# Editing a minibinder against an N-acetyltransferase

The target was an N-acetyltransferase from Gammaproteobacteria.

Target sequence: MKQASHQRTDRTYAQLREQSRMLITEELPVRYRDSVTFDDINGRAMAQLSRWEAHPDRRVMWSWPAWASRYASIYPKRFELTIWFHSMLCSVSLGRPTWGAGKLRLDMIESSPERTPLSGNTVNLTVTAARAYARMIGASQIRIMNPINSKVRSHYESLGFTYVGGKSDYCTMDLV

Starting binder sequence: MLTEKEKEKEIDKLFKEYDKEMEKLFKKADKKLDPKNPKDQEYYDEEYDKIFNKYMAKFQKVMR

Folding the sequences together gives this model.
């Protein structure tokens, strides 16, 4: 019984993710228009993510198949995004609304451990899509959880985020 | 040093443990927490982060 309600919610929010991807596609710089695409986390992405798991320069060690599957099962309102340069996977991200639904958490963001034509720009593209999605779901704030080091934190801050220190470890951006 | 097959088994074991701890949090939220109460929202997300971060560290040890 709750499975049918979950599926309806899942379809609705998948459409919102699609709309956010359409918005940022329309706003792409001309240099990217024919080469950069966006999608949900799919089987094509999983094939390339398995290569990232073996890459010696990979900075994170989580399992994308396991986490994407769990978020799909538990969080029909989730944010997910893959960023592509032609056939090359450049970035994958996964998040969810906070339990009270007032904020959007970005729990996992990973850029390719290989150099890509989008190196240095994938977080900006992810944040742009996340802002669009957050507004569509009525969230007033984005949180990027657990920045892995000070360089990554500084990069988020250069995009307009503020670091929250003390007991919490995340970067936040209000959406007005 | 673990083989690929041994890593898969250990990862599966850790996910079973993770899922069990998360189910306890889900049941507590259903029974005792109000999603509209700001203190309960903070409690839920903090407990989620504790479980998530604990198991991410365990996964990283196995994956190395």
């Amino acid at each position: 019984m709750k499975q049918a309600s979950h599926q309806r919610t899942d379809r609705t929010y998948a459409q919102l993710r699609e709309q956010s991807r359409m918005l940022i596609t329309e706003e792409l710089p001309v240099r990217y228009r024919d080469s950069v695409t966006f999608d949900d986390i799919n089987g094509r992405a999983m094939a390339q993510l398995s290569r990232w798991e073996a890459h010696p320069d990979r900075r994170v060690m989580w399992s994308w198949p396991a986490w994407a599957s769990r978020y799909a099962s538990i969080y029909p309102k989730r944010f997910e995004l893959t960023i592509w340069f032609h056939s090359m996977l450049c970035s994958v991200s996964l998040g969810r609304p906070t339990w009270g639904a007032g904020k959007l958490r970005l729990d996992m963001i990973e850029s390719s451990p290989e150099r890509t034509p989008l190196s240095g720009n994938t977080v900006n593209l992810t944040v742009t899509a996340a802002r669009a999605y957050a507004r569509m779901i009525g969230a007033s704030q984005i949180r990027i959880m657990n920045p892995i080091n000070s360089k990554v934190r500084s990069h988020y801050e250069s995009l307009g985020f503020t670091y929250v220190g003390g007991k919490s470890d995340y970067c936040t951006m209000d959406l007005v | 040093m673990l083989t690929e097959k041994e890593k898969e088994k250990e990862i599966d074991k850790l996910f079973k443990e993770y899922d069990k701890e998360m189910e306890k949090l889900f049941k507590k939220a259903d029974k005792k927490l109000d999603p509209k109460n700001p203190k309960d929202q903070e409690y839920y997300d903090e407990e989620y982060d504790k479980i998530f971060n604990k198991y991410m560290a365990k996964f990283q040890k196995v994956m190395r």

All structures and effects described here were predicted, and none was measured.

## Round 1: Q41V

Binder Gln41, in helix 2, rested against target Gly100. Probably, Q41V left the binder holding the target far less tightly. The variant could not be placed reliably; valine's short, branched side chain may have suited this helical site poorly.

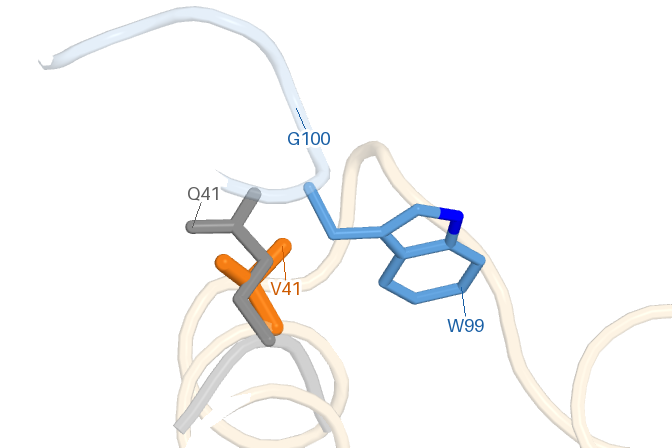
Q41V beside target Trp99 and Gly100, with the old side chain gray, the new one orange and target residues blue. Each close-up shows one of several predicted models, with close polar atoms joined by dashes; the discussion ignores those that don't recur across predictions.

## Round 2: Q41R

Q41R replaced the same glutamine beside target Gly100 with a longer, positive side chain. Against the target, this made for a worse predicted binder. Its position was uncertain, leaving no contacts to explain the loss.

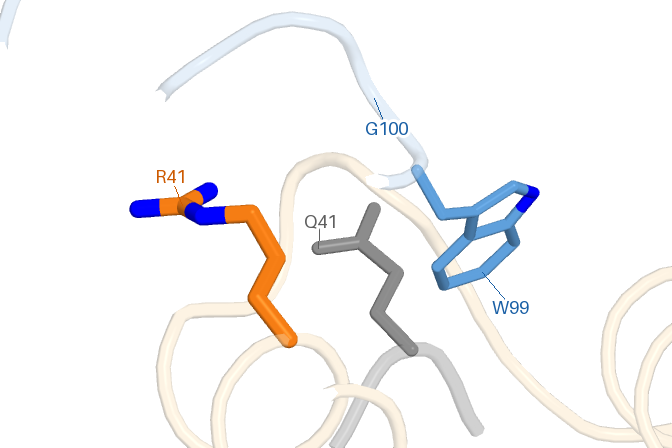
Q41R beside target Trp99 and Gly100.

## Round 3: F15G and F59A

Binder Phe15, in helix 1, touched target Ala66, Trp67 and Arg70, while binder Phe59, in helix 2, also met that tryptophan. For F15G with F59A, the model expected binding to fall sharply. No dependable complex emerged. Removing both rings probably cost nonpolar packing, and glycine may have loosened its helix, but the effects could not be separated.

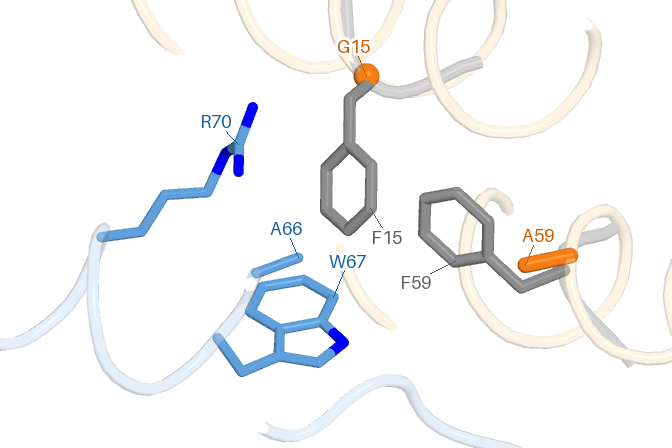
F15G and F59A laid onto the earlier design's pose, with target Ala66, Trp67 and Arg70.

## Round 4: D34V and R64I

The binder's loop residues Asp34 and Arg64 only grazed target Trp99 and Met61, respectively. The variant carrying D34V and R64I was predicted to be far less able to bind. Its placement was unreliable, and such faint original contacts did not explain so large a loss.

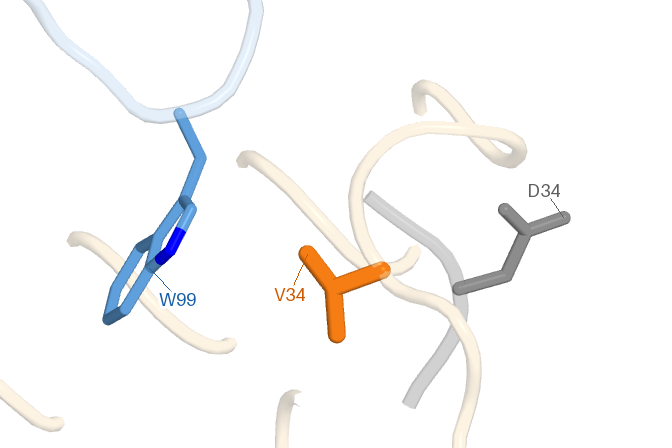
D34V beside target Trp99.

## Round 5: F15M and D49H

Binder Phe15 lay against target Ala66, Trp67 and Arg70, and binder Asp49, in helix 2, formed a salt bridge with target Arg105. Together, F15M and D49H left the modelled binding much weaker. The new contacts were uncertain, and either the lost ring or the bulky histidine could have been responsible.

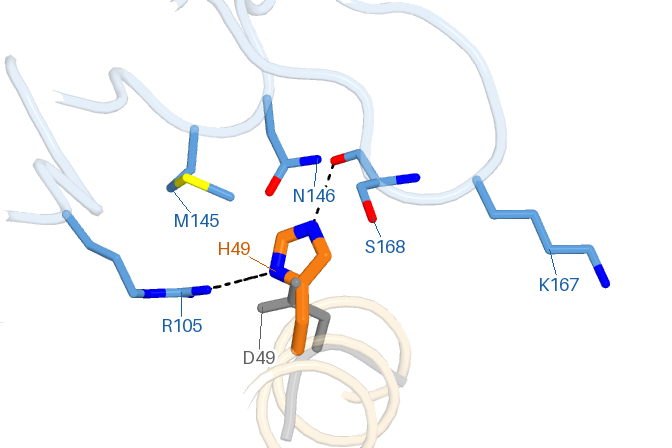
D49H among target Arg105, Met145, Asn146, Lys167 and Ser168.

## Round 6: Q41R and D45N

In binder helix 2, Gln41 touched target Gly100, while Asp45 paired with target Arg96 and rested on target Thr98. Combining Q41R with D45N made for a far worse predicted binder. No trustworthy pose was found. Both edits made the binder more positive near a target arginine, a plausible source of the loss.

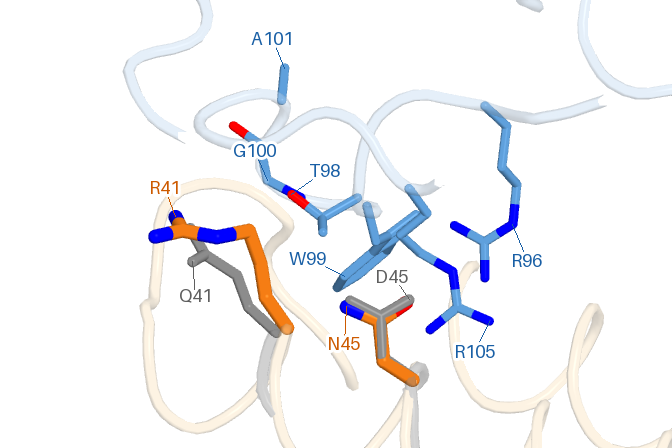
D45N and Q41R laid onto the earlier design's pose, with target Arg96, Thr98, Trp99, Gly100 and Arg105.

## Round 7: D45I

D45I put a hydrocarbon side chain where the binder's aspartate had met target Arg96 and Thr98. The model expected binding to drop steeply. Although the variant's pose was unresolved, isoleucine cannot form a salt bridge, which suggested that the charge mattered.

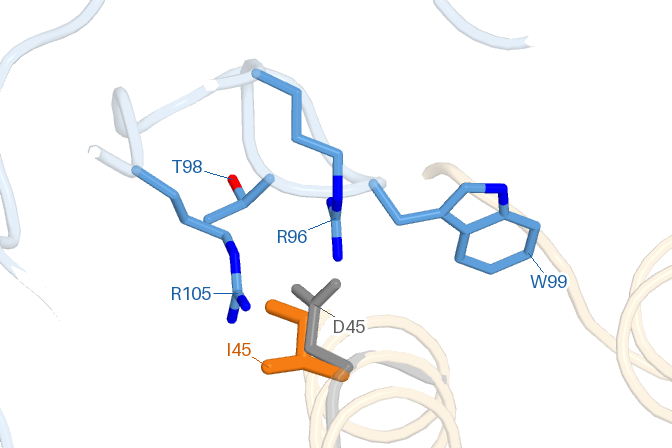
D45I laid onto the earlier design's pose, with target Arg96, Thr98, Trp99 and Arg105.

## Round 8: Y48D

Binder Tyr48, in helix 2, hydrogen-bonded to target Tyr71 and leaned on target Arg96. The Y48D variant was predicted to be far better able to bind than the starting sequence, which it replaced as the best design so far.

The new Asp48 formed a salt bridge with target Arg96. Binder Glu42 gained one with target Arg143, binder Asp45 now paired with target Lys103 and Arg143, and binder Phe52 reached target Asp107. Binder Phe26 and Gln41 lost their respective contacts with target Ile74 and Gly100. A small acid probably matched this basic patch better than a bulky ring and let neighboring acids settle against it.

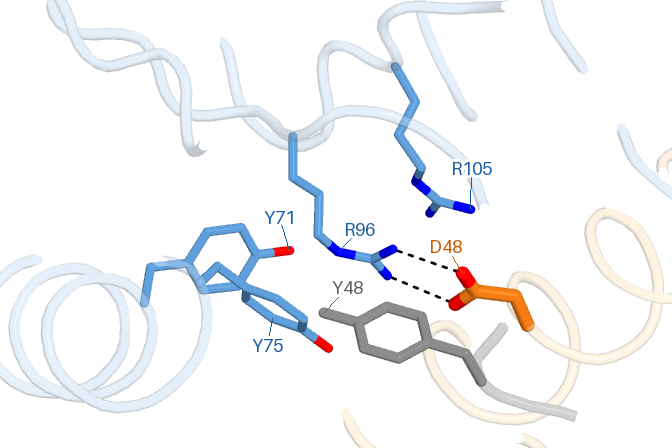
Y48D among target Tyr71, Tyr75, Arg96 and Arg105.

## Round 9: D45N

With Y48D carried forward, binder Asp45 touched target Thr98 and bridged target Lys103 and Arg143. D45N left the binder attached less tightly in the prediction. Asn45 kept the threonine contact, met target Trp99 and hydrogen-bonded to its backbone, but both salt bridges disappeared, as did that between binder Glu42 and target Arg143. Because asparagine is nearly the same shape as aspartate, lost charge was the likely cause.

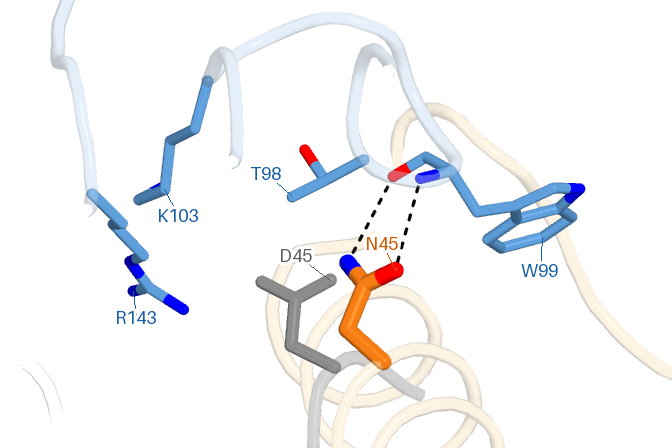
D45N among target Thr98, Trp99, Lys103 and Arg143.

## Round 10: D34Y

Asp34, in the binder's loop, only brushed target Trp99. Against the target, D34Y made for a worse predicted binder. Binder Tyr34, Leu25 and Phe26 now pressed on that tryptophan while Leu33 left it, and Gln41 regained target Gly100. However, binder Glu42 and Asp45 lost their respective bridges to target Arg143 and Lys103. The added packing may have drawn the binder away from the basic patch.

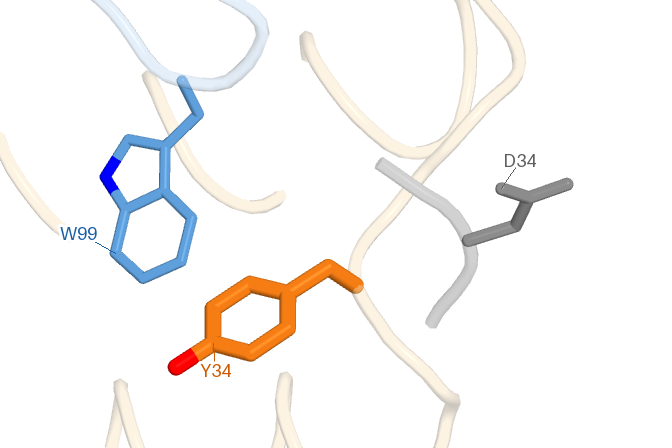
D34Y beside target Trp99, with the old binder laid onto the new pose.

## Round 11: D49N

Binder Asp49 formed a salt bridge with target Arg105, touched target Met145 and Ser168, and hydrogen-bonded to that serine. For D49N, the model expected binding to hold, and the best design so far stayed unchanged. Asn49 hydrogen-bonded to both the arginine and the serine and still met the methionine, suggesting that charge was dispensable here.

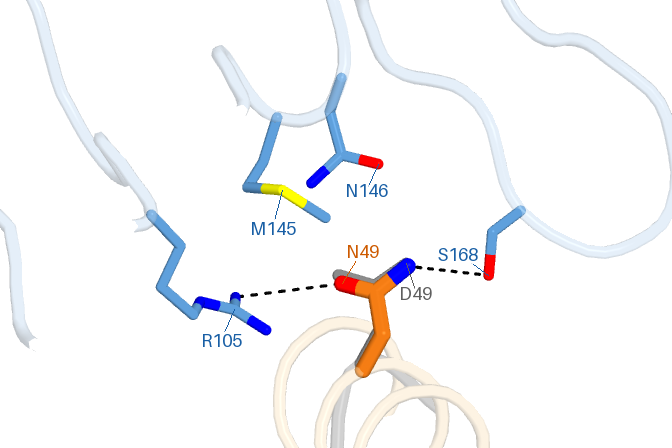
D49N among target Arg105, Met145, Asn146 and Ser168.

## Round 12: Q60L

Binder Gln60, late in helix 2, lay against target Met61. The Q60L variant was predicted to be about as able to bind, and it was not kept. Leu60 touched both target Met61 and Trp62, but this extra nonpolar contact apparently added little.

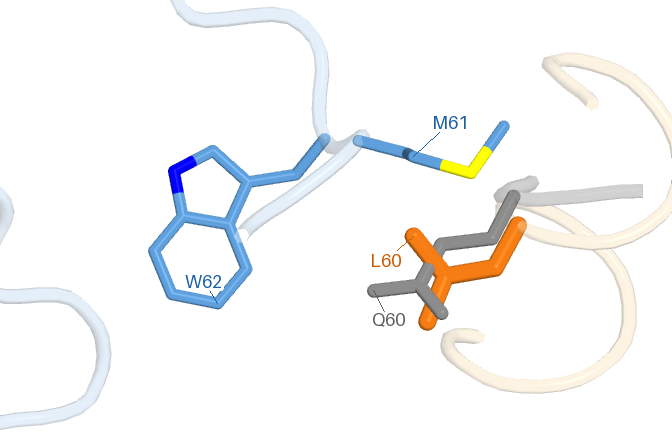
Q60L beside target Met61 and Trp62.

## Round 13: D49T

D49T placed threonine where binder Asp49 had engaged target Arg105, Met145 and Ser168. It left the modelled binding about as tight and was not adopted. Thr49 hydrogen-bonded to the arginine and touched the methionine, while binder Arg64 reached target Met61. The serine bond therefore seemed dispensable too.

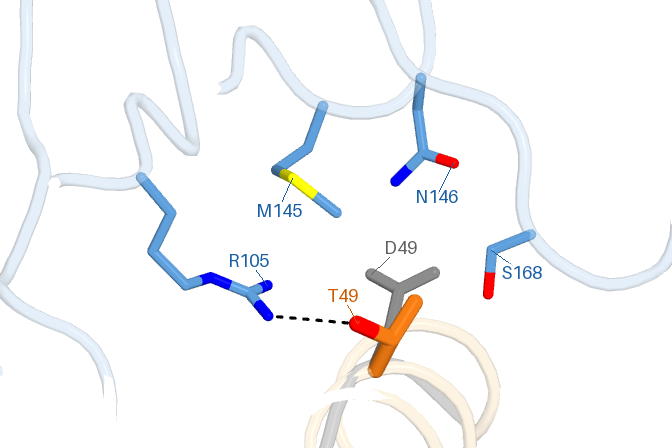
D49T among target Arg105, Met145, Asn146 and Ser168.

## Round 14: D49M

D49M exchanged the aspartate bonded to target Arg105 and Ser168 for a flexible, nonpolar side chain. This made for an essentially unchanged binder in the prediction, and it was set aside. Met49 lay against target Arg143, Met145, Ser168 and Tyr170. Binder Glu46 gained a hydrogen bond to target Ser168, and binder Tyr18 and Phe52 reached target Arg70 and Met145, respectively. These contacts may have offset the lost bonds.

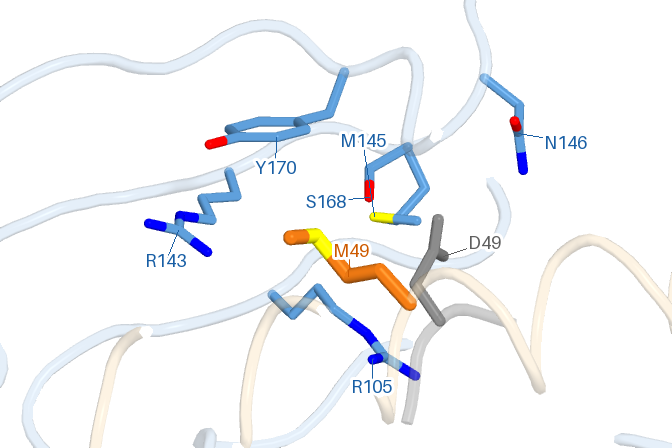
D49M among target Arg105, Arg143, Met145, Ser168 and Tyr170.

## Round 15: D19N

Binder Asp19, in helix 1, formed a salt bridge with target Arg70. For D19N, binding was expected to stay level, and the edit was not retained. Asn19 touched target Ile74, and binder Phe26 and Arg64 met target Trp99 and Met61, respectively. Binder Asp12 took over the bridge to the arginine, which probably compensated.

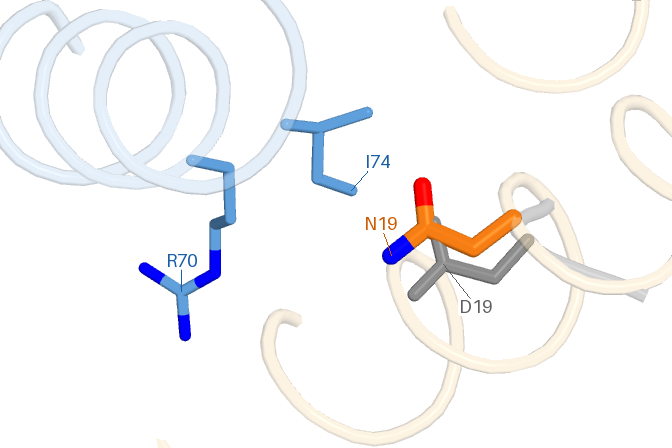
D19N beside target Arg70 and Ile74.

## Round 16: D40F and D48E

In binder helix 2, Asp40 scarcely reached target Trp99, while Asp48 paired with target Arg96. The variant with D40F and D48E was predicted to be less able to bind. Phe40 remained marginal, Glu48 kept the salt bridge, and binder Phe26 and Arg64 gained contacts with target Trp99 and Met61, respectively. The contacts did not explain the decline, and neither edit was tested alone.

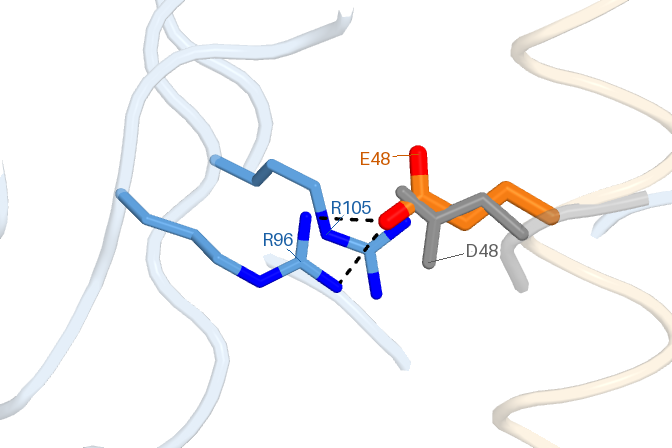
D48E beside target Arg96 and Arg105.

## Round 17: D49N and F59T

Binder Asp49 engaged target Arg105, Met145 and Ser168, and binder Phe59 rested on target Trp67. Together, D49N and F59T left the binder holding the target more tightly in the model, and both joined Y48D in the best design so far.

Asn49 repeated its contacts from round 11, while Thr59 hydrogen-bonded to target Trp67. Binder Tyr55 now lay against that tryptophan, and binder Gln60 reached target Trp62. Since D49N alone had been neutral, F59T probably supplied the gain, at least alongside Asn49. Its smaller side chain may have made room for its neighbors.

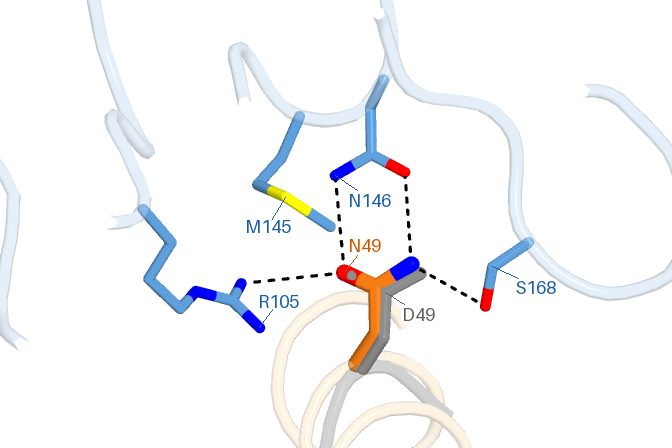
D49N among target Arg105, Met145, Asn146 and Ser168.

## Round 18: F15M

Binder Phe15 still touched target Ala66, Trp67 and Arg70. F15M made for about the same predicted binding and was not carried forward. Met15 kept those contacts. Binder Ile11 and Tyr18 reached target Ala66 and Trp67, respectively, and binder Gln60 hydrogen-bonded to the backbone of target Met61, while binder Glu42 lost its bridge to target Arg143. Nonpolar bulk seemed sufficient at position 15. This cast suspicion on D49H in round 5, although that round began from a different design.

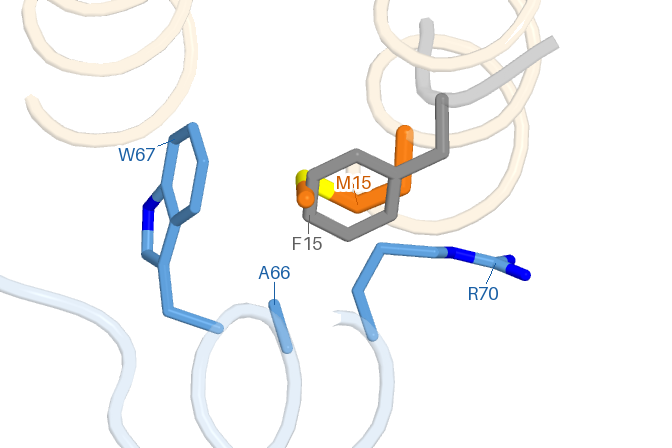
F15M beside target Ala66, Trp67 and Arg70.

## The final design: Y48D, D49N and F59T

The best design overall came from round 17. It was predicted to bind far better than the starting binder, and its interface was modelled with confidence.

Final binder sequence: MLTEKEKEKEIDKLFKEYDKEMEKLFKKADKKLDPKNPKDQEYYDEEDNKIFNKYMAKTQKVMR

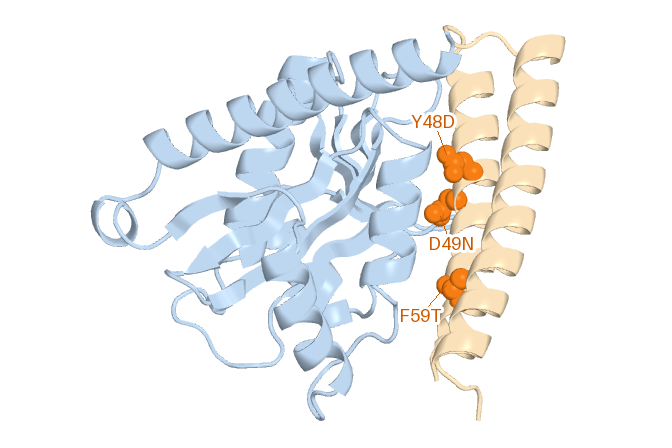
The whole final complex, with the target pale blue, the binder pale orange and side chains that differ from the start as orange spheres.

## What this target wants from a binder

Above all, the predictions favored acids on binder helix 2 facing the target's basic patch: Asp48 against target Arg96 and Arg105, and Asp45 against target Lys103 and Arg143. Binder position 49 was more permissive, accepting aspartate, asparagine, threonine or methionine.

Packing centered on two target tryptophans. Binder Phe26, Ala29, Leu33, Pro35 and Tyr44 surrounded target Trp99, while binder Phe15, Phe52, Tyr55 and Met56 met target Trp67, although most of these positions were never varied. The predictions favored a sizable nonpolar residue at binder position 15 and a small hydrogen-bonding threonine at 59.

The predictions argued against removing the charge of binder Asp45, placing valine or arginine at 41, or putting tyrosine at loop position 34. Extra contacts alone did not ensure better predicted binding, particularly when salt bridges to the basic patch were lost in exchange.